# Fitting a nanobody to a corrinoid adenosyltransferase

The surface this nanobody covers is built mostly from helices, where acidic and basic side chains alternate with greasy ones. Loops along its edge add a couple of aromatic rings. It belongs to a corrinoid adenosyltransferase from a Bacteroidales bacterium, and the sequence shown may be just one domain of that protein.

Target sequence: MTKIYTKTGDKGTSGLIGGTRVSKDDIRLDAYGSLDELNAILGLVISELHDKHDAEYVQLIQHQLFRLGSSLATDKTVKDPHFKEPVTEDRLLRMEQEIDDLLSKLPEQDRFILPGGNKSASLCHVARTVCRRAERLTVKVSKIHDVDEGIIVYLNRLSDYLYCLARKACLFDSQEIFWDPAK

Starting nanobody, 125 residues: QVQLQESGGGLVQAGGSLRLSCAASGGTRFIKSMGWFRQAPGKEREFVAASSRILRIRYYADSVRGRFTISRDNAKNTVYLEMNSLKPEDTAVYYCAASDDEIIDFRNPELVEFWGQGTQVTVSS

Predicted starting complex, target first:
């Protein structure tokens, strides 16, 4: 694969995978950059998680996000014989299973929760909101360019997983703070 | 385009029960929250209950808490409202509502993205 960055980036342009030059503000690079940001935030999340299973799974998500970013940064108008499906069905099903497992152990929620409670939960919520922005940017890309629809589904599900993880992280050593609409 | 179809309305005696259903179709993969509003003649449309798809957050207007139960069948993209101990003041057109956000306060109807056509519930004294 061709390197994404070259010295020509100093002129406000960047290369896609496949060599095509685009403006640095190209919407595909915005979506790619948002996944890169999300992945960096997941590194912070891992550093604050207390459950080894969760930390290991979030690290697997980091590997998957790298594949999603590569797919978004690929110029699909240039043939790439090594292109592979960025999201497999088993990876989506695994995430759904992790969500179900988390929800089975979490107390029922009947009020809005303020994001926060402790550092671990707060970082999960930051990751969640960045994930939602990455999804919106990817949808914008999909209106103009060919985007594997599995990417959007994966990001959509990932924001739900991060919400559940934030709740678990909060309850490790804190209490959830409910939104009071009177305030 | 997302479409919401309500069913289950009708006439019932005070103290009775009804179950409303709302089925979503078209573009439903990203619908996350679904809920119910109602509008009595001469009044503004008011929130009744809402439920999120994945996170299973459920919340109710104070006037129906303890009497109404919202539930959801994600496989069918359908939300249900079990209405018990019905009162004449529950008489209204009940509207299905939906949003692409798990965490949205439906008490503000301007945040609702999709509306159904409504189903009449009449509670006689």
């Amino acid at each position: 694969m061709t390197k994404i960055y070259t010295k020509t980036g100093d002129k406000g342009t960047s290369g896609l995978i496949g060599g095509t030059r685009v403006s640095k503000d190209d919407i595909r690079l915005d979506a790619y950059g948002s996944l890169d940001e999300l992945n960096a935030i997941l590194g912070l999340v891992i550093s604050e998680l207390h459950d080894k299973h969760d930390a290991e799974y979030v690290q697997l998500i980091q590997h998957q996000l790298f594949r999603l970013g590569s797919s978004l940064a690929t110029d699909k108008t240039v043939k790439d014989p090594h292109f592979k499906e960025p999201v497999t069905e088993d990876r989506l099903l695994r995430m759904e299973q992790e969500i179900d497992d988390l929800l089975s152990k979490l107390p029922e929620q009947d009020r809005f929760i303020l994001p926060g409670g402790n550092k671990s939960a707060s970082l999960c919520h930051v990751a969640r909101t960045v994930c939602r922005r990455a999804e919106r940017l990817t949808v914008k890309v999909s209106k103009i360019h060919d985007v594997d629809e599995g990417i959007i589904v994966y990001l959509n599900r990932l924001s739900d997983y991060l919400y559940c993880l934030a709740r678990k992280a909060c309850l490790f050593d804190s209490q959830e703070i409910f939104w009071d609409p009177a305030k | 385009q997302v479409q919401l179809q309500e069913s289950g309305g009708g006439l019932v005696q005070a103290g009775g029960s009804l179950r409303l259903s709302c089925a979503a179709s078209g573009g439903t993969r990203f619908i996350k929250s679904m809920g119910w509003f109602r509008q009595a003649p001469g009044k503004e449309r008011e929130f009744v209950a809402a439920s999120s798809r994945i996170l299973r957050i459920r919340y109710y207007a104070d006037s129906v808490r303890g009497r109404f139960t919202i539930s959801r069948d994600n496989a069918k993209n359908t939300v249900y409202l079990e209405m018990n101990s019905l009162k004449p003041e529950d008489t209204a057109v009940y509207y299905c509502a939906a949003s692409d956000d798990e965490i949205i306060d439906f008490r503000n109807p301007e945040l609702v993205e999709f509306w159904g056509q409504g189903t009449q519930v009449t509670v006689s004294s």

Every structure and outcome here is a computed prediction, with nothing measured at the bench. Residues are numbered sequentially along each chain, without an antibody numbering scheme.

At the start, the binder's CDR1 loop lies against the target's I152, V153 and D160. CDR2 runs from the target's D160 and Y163 to the loop holding Q109 and F112, and CDR3 meets the target's R132, F112, Y163 and W179. In each round, a script edits the baseline, meaning the best design so far.

## 1. Does I57V help or hurt?

Neither, according to the prediction. The binder's I57, in CDR2, rests against the target's Q109. Valine keeps that contact and adds the target's D110 and R111 as the pose shifts. In CDR1, the binder's R29 leaves the target's V153 and pairs with E89 and E96, while the binder's F30 and I103 each give up some packing.

Valine is a shorter isoleucine, still greasy and branched near the backbone, which may be all this position needs. The baseline stays.

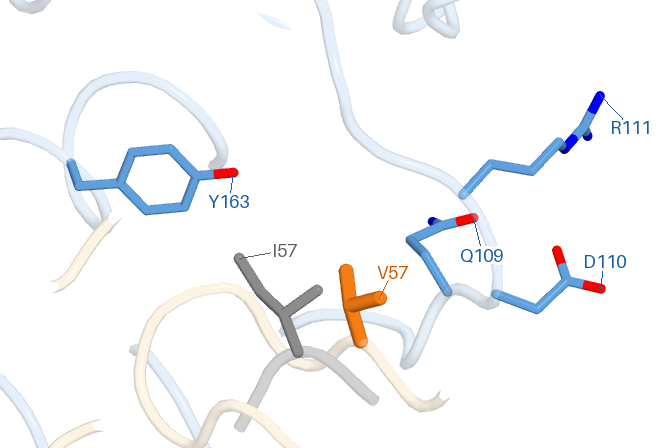
I57V near the target's Q109, D110 and R111, with the old side chain in gray, the new one in orange and target residues in blue. Here and below, any dashes link polar atoms that lie close in one sampled model; the text counts only contacts that most of the models share.

## 2. Is the I57S variant a stronger binder?

No, it's predicted to be weaker. Where isoleucine lies against the target's Q109, the serine variant yields no reliable pose, so there are no new contacts to read. Serine is small and polar, and it plausibly lacks the packing surface that isoleucine and valine share. The baseline keeps I57.

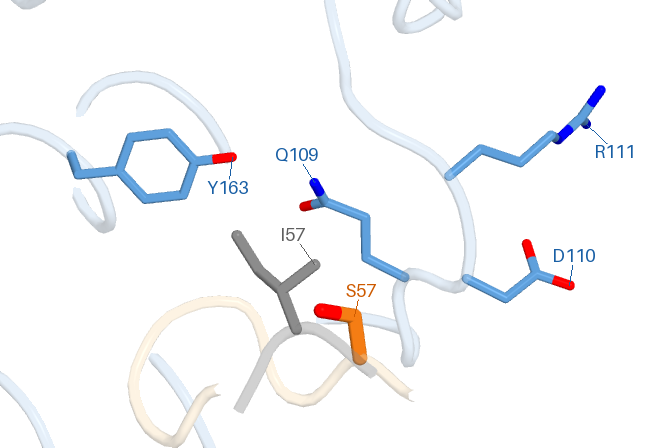
I57S with the target's Q109, D110, R111 and Y163.

## 3. Does Y59R weaken or strengthen binding to the target?

Neither; modelled binding is steady. The binder's Y59, also in CDR2, sets its ring against the target's F112. Arginine only grazes F112 and the nearby D110, forming no salt bridge with that acid.

The pose moves again. The binder's R29 picks up the target's E89 and E96, while its F30, I103 and D105 lose some packing. These changes may roughly cancel, and the edit is not kept.

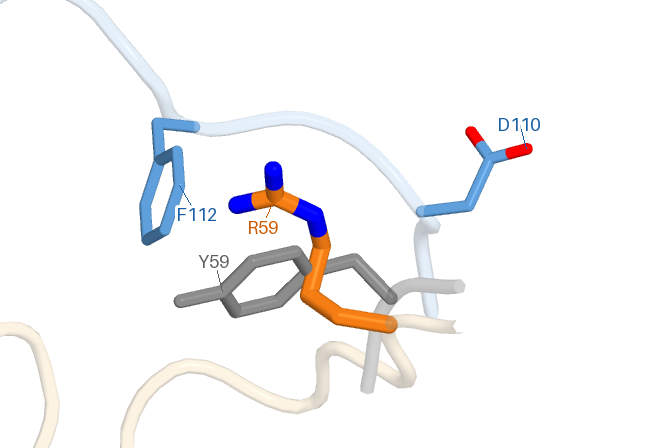
Y59R beside the target's D110 and F112.

## 4. Does I57P make this binder stickier to the target?

No, it's expected to be less sticky. Proline trades the target's Q109 for D110, R111 and F112 in a shifted pose. The binder's R58 loses its backbone hydrogen bond to the target's Q109, and the binder's Y59 and I103 both come off F112.

Proline restricts the backbone, so it may force CDR2 into a poorer fit with the target's loop. New salt bridges from the binder's R29 apparently don't compensate, and the baseline stands.

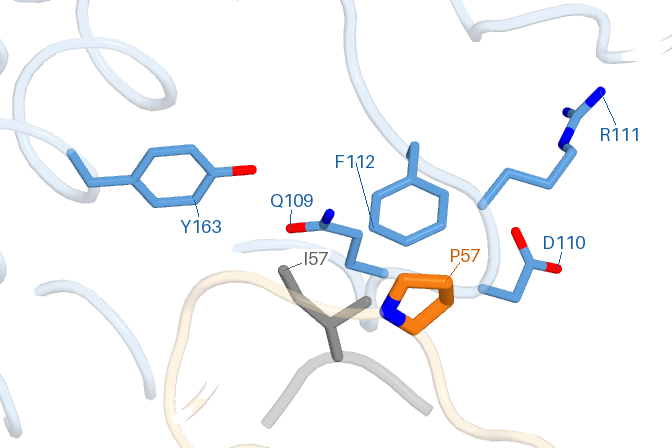
I57P among the target's Q109, D110, R111 and F112.

## 5. Is binding preserved, improved, or reduced following I57Y?

Reduced, in the prediction. Like proline, tyrosine leaves the target's Q109 for D110, R111 and F112, and the pose shifts. The binder's R58 again loses its backbone bond to Q109, and its Y59 loses F112.

The large ring may be displacing its neighbors. Taken together, the edits at position 57 suggest a preference for a medium, branched, hydrophobic side chain. Isoleucine stays.

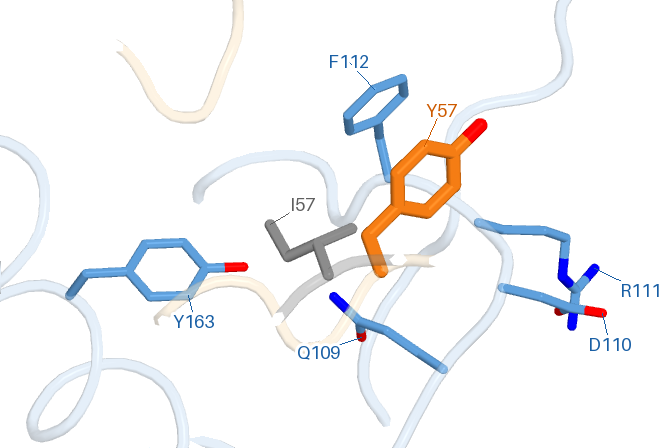
I57Y with the target's Q109, D110, R111 and F112.

## 6. Do R29P and Y59F compromise binding relative to the baseline?

Yes, they compromise predicted binding. In the baseline, the binder's R29 leans on the target's V153 and its Y59 on F112. With both edited, the complex has no dependable pose.

Phenylalanine removes only a hydroxyl, while proline removes a charge and stiffens CDR1. That makes R29P the more drastic change chemically, but this round can't assign blame to either edit. Both are dropped.

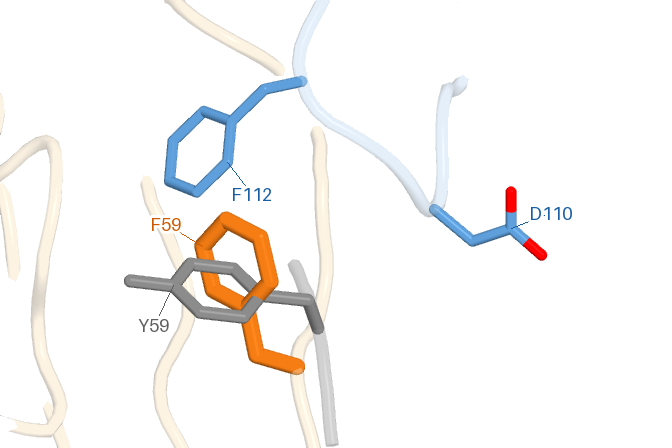
Y59F near the target's D110 and F112.

## 7. Does I54R help or hurt?

It helps, by the prediction. The binder's I54, in CDR2, presses a purely greasy side chain against the target's acidic D160. Arginine forms a salt bridge with D160 and also lies along the target's I99 and R157, despite sharing R157's charge.

Elsewhere, the binder's K32 gains hydrogen bonds to the target's S159 and the backbone of N156, and the binder's D100 gains a backbone hydrogen bond to the target's R132. A likely reading is that this charged patch suits a polar side chain better than isoleucine. I54R joins the baseline.

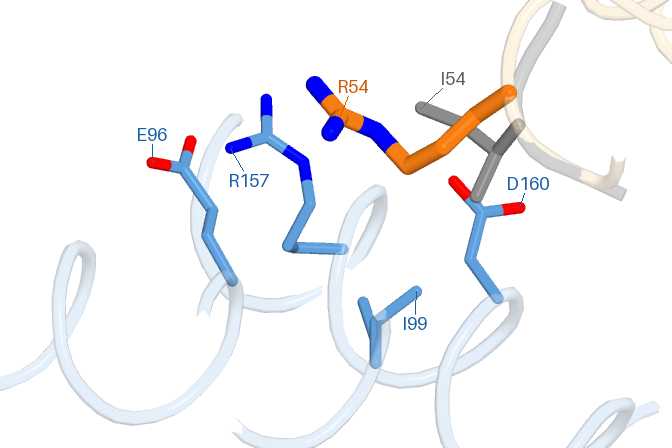
I54R among the target's E96, I99, R157 and D160.

## 8. Is the D101V variant a stronger binder?

Yes, it's predicted to be stronger. The binder's D101, in CDR3, forms a salt bridge with the target's R132 in the starting design, but in the current baseline it only rests against it. Valine hardly reaches R132 at all, so the local contacts don't explain the gain.

Farther away, the binder's R29 gains a salt bridge to the target's E89 and a backbone hydrogen bond to R157. The binder's F30 picks up the target's E149, while its R54 loses packing on I99 and D160. Valine may work indirectly, by changing how the loops settle. D101V is carried forward.

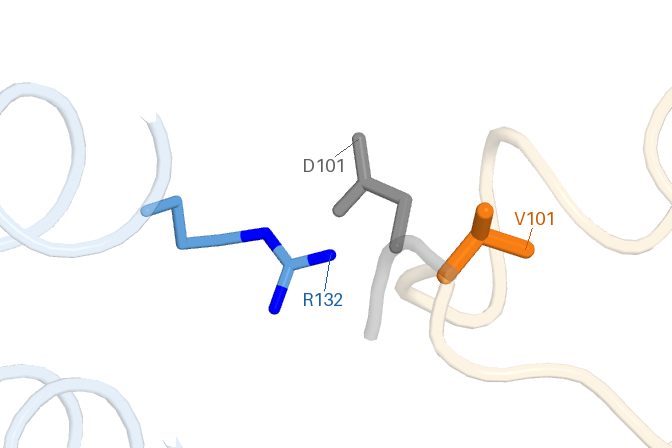
D101V next to the target's R132.

## 9. Do F30I and D100N weaken or strengthen binding to the target?

They strengthen it, as modelled. In CDR1, the binder's F30 spreads over the target's E149, I152 and V153. Isoleucine sits on V153 and N156 instead and keeps the backbone hydrogen bond to N156.

In CDR3, the binder's D100 forms a salt bridge with the target's R132 but also sits near the like-charged E135. Neutral asparagine hydrogen bonds to both, and retains the bond to the target's N156. An amide can donate and accept hydrogen bonds, which plausibly suits a site with mixed charges.

The gain comes even though the binder's R58 loses its backbone bond to the target's Q109. Neither edit is tested alone, so they share the credit and enter the baseline together.

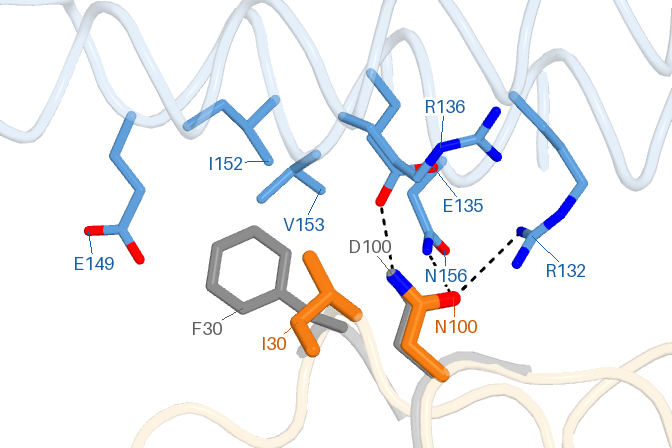
F30I and D100N with the target's R132, E135, I152, V153 and N156.

## 10. Does K32F make this binder stickier to the target?

No, it's predicted to be far less sticky. The binder's K32, in CDR1, forms a salt bridge with the target's D160 and hydrogen bonds to S159 and the backbone of N156. Phenylalanine lies against the target's R132 and N156 but can make none of those bonds.

Removing the lysine does relieve a like-charge approach to R132, and the binder's R58 regains its backbone bond. Still, the lysine's polar network appears to be worth much more. K32 stays.

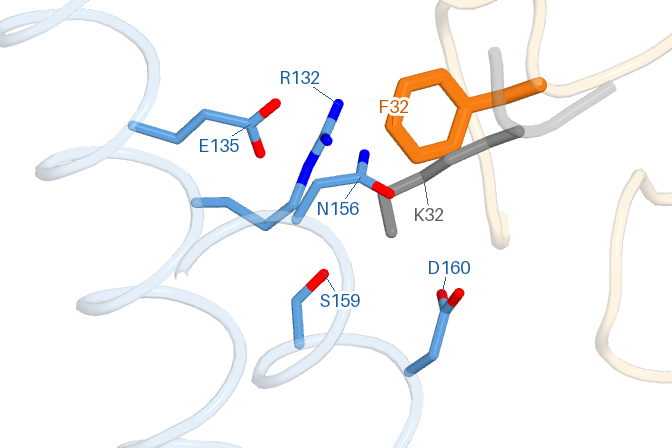
K32F surrounded by the target's R132, N156, S159 and D160.

## 11. Is binding preserved, improved, or reduced following R107L?

Preserved, in the prediction. The binder's R107, in CDR3, lies against the target's F112 and W179. Leucine holds on to F112 and lets go of W179.

This suggests that neither the positive charge nor the reach to W179 is essential, at least when a greasy side chain still covers F112. With nothing gained, the baseline keeps R107.

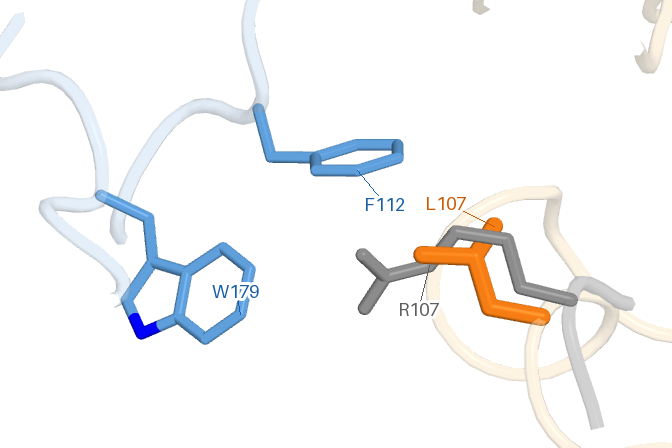
R107L beside the target's F112 and W179.

## 12. Does L55A compromise binding relative to the baseline?

Yes, it compromises predicted binding severely. The binder's L55, in CDR2, fits against the target's D160 and Y163, and alanine reaches only Y163. The neighboring R54 stops packing on the target's R157 and pairs with the target's D100, while the binder's R53 comes near the like-charged R157.

Leucine probably fills a space between the chains that a methyl group leaves open, and it may steady the rest of CDR2 as well. The edit is discarded.

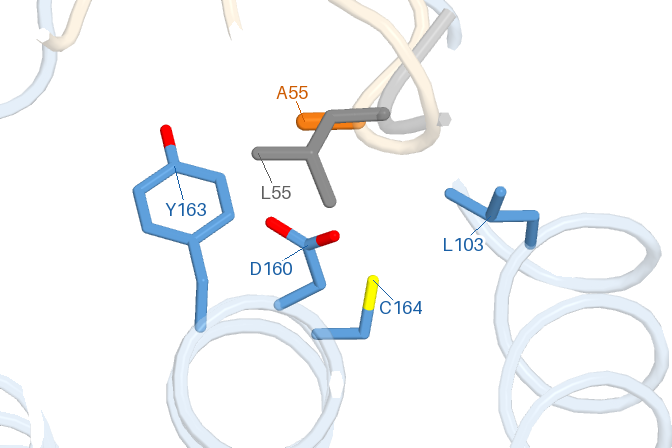
L55A with the target's L103, D160, Y163 and C164.

## 13. Does R54H help or hurt?

Neither, by the prediction. In the current baseline, the binder's R54 forms a salt bridge with the target's E96 and lies along R157. Histidine gives up E96, hydrogen bonds to R157, and rests against both R157 and D160. The binder's R56 also gains a salt bridge with the target's D100.

A mostly neutral polar ring seems to serve as well as arginine here. The baseline is unchanged.

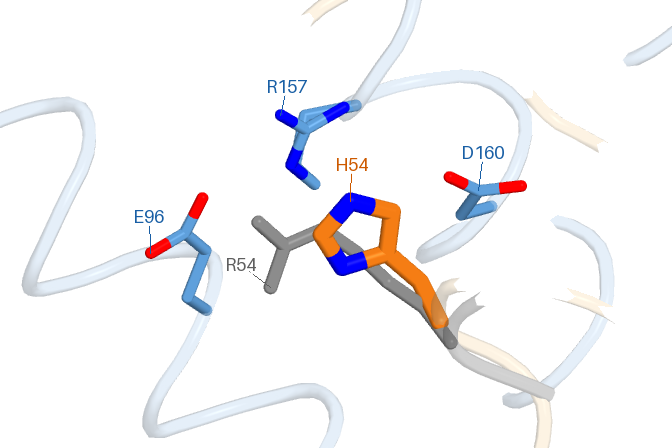
R54H near the target's E96, R157 and D160.

## 14. Is the V101L variant a stronger binder?

No, it's expected to be weaker. Valine and leucine both just brush the target's R132, and the only other change is a new hydrogen bond from the binder's R56 to the backbone of the target's L103.

These contacts don't account for the loss. Valine's compact shape may suit CDR3 better, since being hydrophobic is evidently not the whole story. V101 remains.

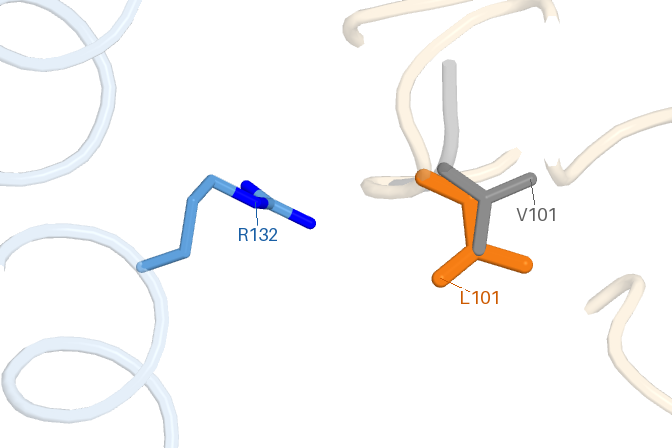
V101L next to the target's R132.

## 15. Does L55Y weaken or strengthen binding to the target?

It weakens modelled binding. Tyrosine keeps leucine's contacts with the target's D160 and Y163, and even adds a hydrogen bond to D160. The binder's R54 gains packing on D160 too, but its E102, in CDR3, loses a salt bridge with the target's R128.

With alanine also faring poorly, position 55 seems to need a particular size and shape. A long, flat ring may fit badly enough to outweigh the added bond. Leucine stays.

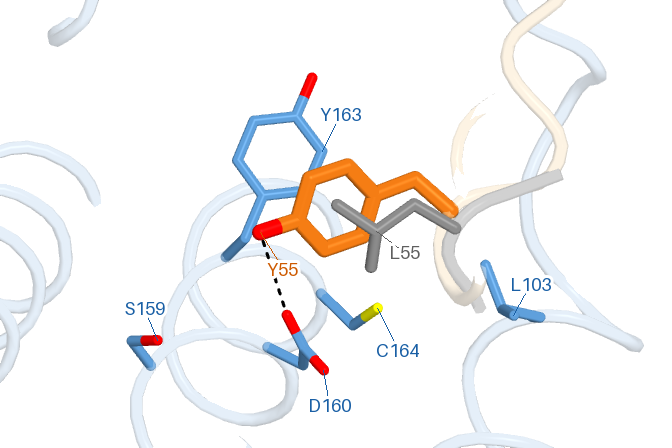
L55Y among the target's L103, S159, D160 and Y163.

## 16. Do I103S and R107T make this binder stickier to the target?

No, the prediction makes it less sticky. Both CDR3 residues rest on the target's F112 in the baseline, and R107 also reaches W179. Serine at 103 still touches F112, but threonine at 107 has no lasting contact with the target. The binder's E102 gains a salt bridge with the target's R132 while drawing near the like-charged D160.

Small polar side chains probably cover this aromatic patch poorly, though the loss can't be pinned on either edit alone. Neither is kept.

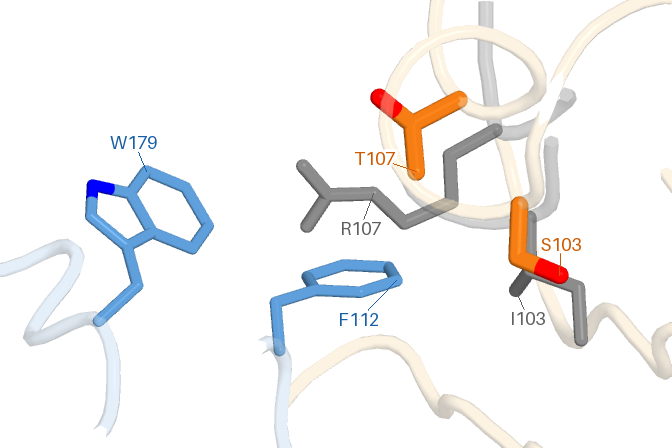
I103S and R107T with the target's F112 and W179.

## 17. Is binding preserved, improved, or reduced following R54Q?

Preserved, as computed. Glutamine loses arginine's salt bridge with the target's E96 and settles against R157 and D160. The binder's R56 again pairs with the target's D100, while its R53 approaches the like-charged R157.

As with histidine, the charge at position 54 looks dispensable, perhaps because R56 supplies a substitute salt bridge. The baseline keeps arginine.

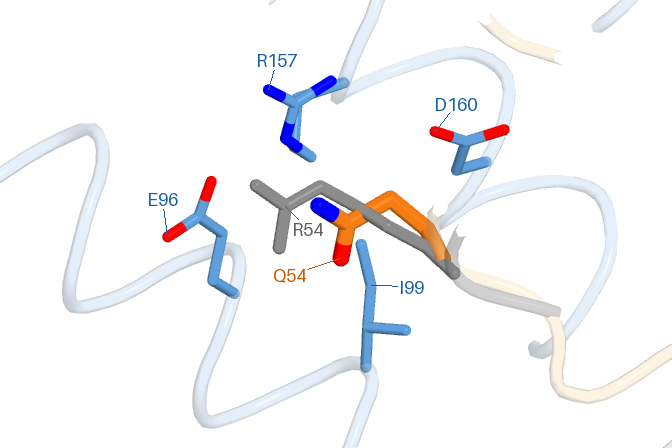
R54Q with the target's E96, I99, R157 and D160.

## 18. Does R54T compromise binding relative to the baseline?

No, it's predicted to match it. Threonine gives up the target's E96 and R157 and hydrogen bonds to D160. The binder's R56 once more pairs with the target's D100. Meanwhile, the binder's E102 loses the target's R128 and nears D160, and its R53 nears R157.

Arginine, histidine, glutamine and threonine differ widely in size, so their shared polarity is the likeliest reason they fare alike. The baseline stays as it is.

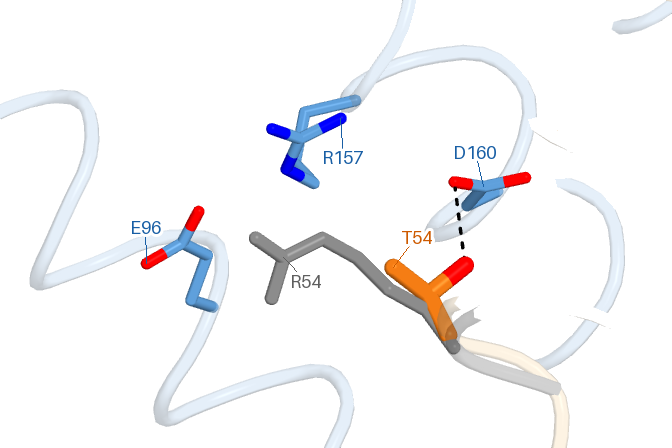
R54T near the target's E96, R157 and D160.

## The final design

The best design overall is the baseline from round 9, carrying F30I, I54R, D100N and D101V. Its predicted binding is far better than the starting nanobody's, and its interface is modelled with confidence.

Final sequence: QVQLQESGGGLVQAGGSLRLSCAASGGTRIIKSMGWFRQAPGKEREFVAASSRRLRIRYYADSVRGRFTISRDNAKNTVYLEMNSLKPEDTAVYYCAASNVEIIDFRNPELVEFWGQGTQVTVSS

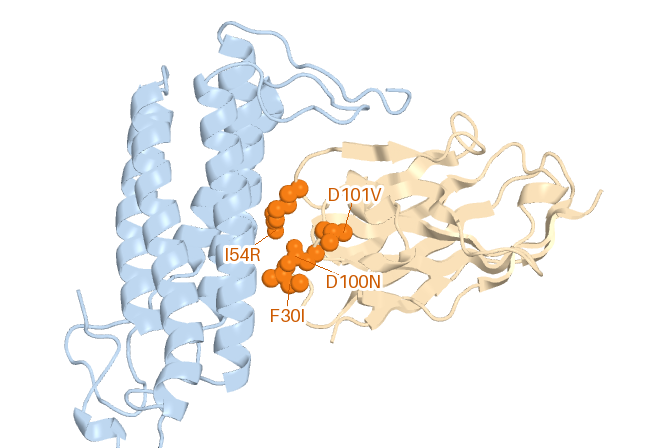
The whole final complex, with the target in pale blue, the binder in pale orange and the side chains that differ from the start as orange spheres.

## What this target wants from a binder

The predictions depend most clearly on the binder's positions 32 and 55. They favor lysine at 32, bonding with the target's N156, S159 and D160, and leucine at 55, fitted against the target's D160 and Y163. Avoid phenylalanine at the former, and alanine or tyrosine at the latter.

Around the target's charged helices, the predictions favor polar partners without always requiring a charge. Binder position 54 accepts arginine, histidine, glutamine or threonine. Asparagine at 100, facing the target's R132 and E135, is favored as a pair with isoleucine at 30, over the target's V153. At 101, valine does better than aspartate or leucine, for reasons the contacts leave open.

Along the target's Q109 and F112 loop, the predictions favor moderate hydrophobic bulk. Binder position 57 takes isoleucine or valine, and does worse with serine, proline or tyrosine. Position 59 tolerates arginine and 107 tolerates leucine, but making 103 and 107 both small and polar is disfavored, as is combining proline at 29 with phenylalanine at 59.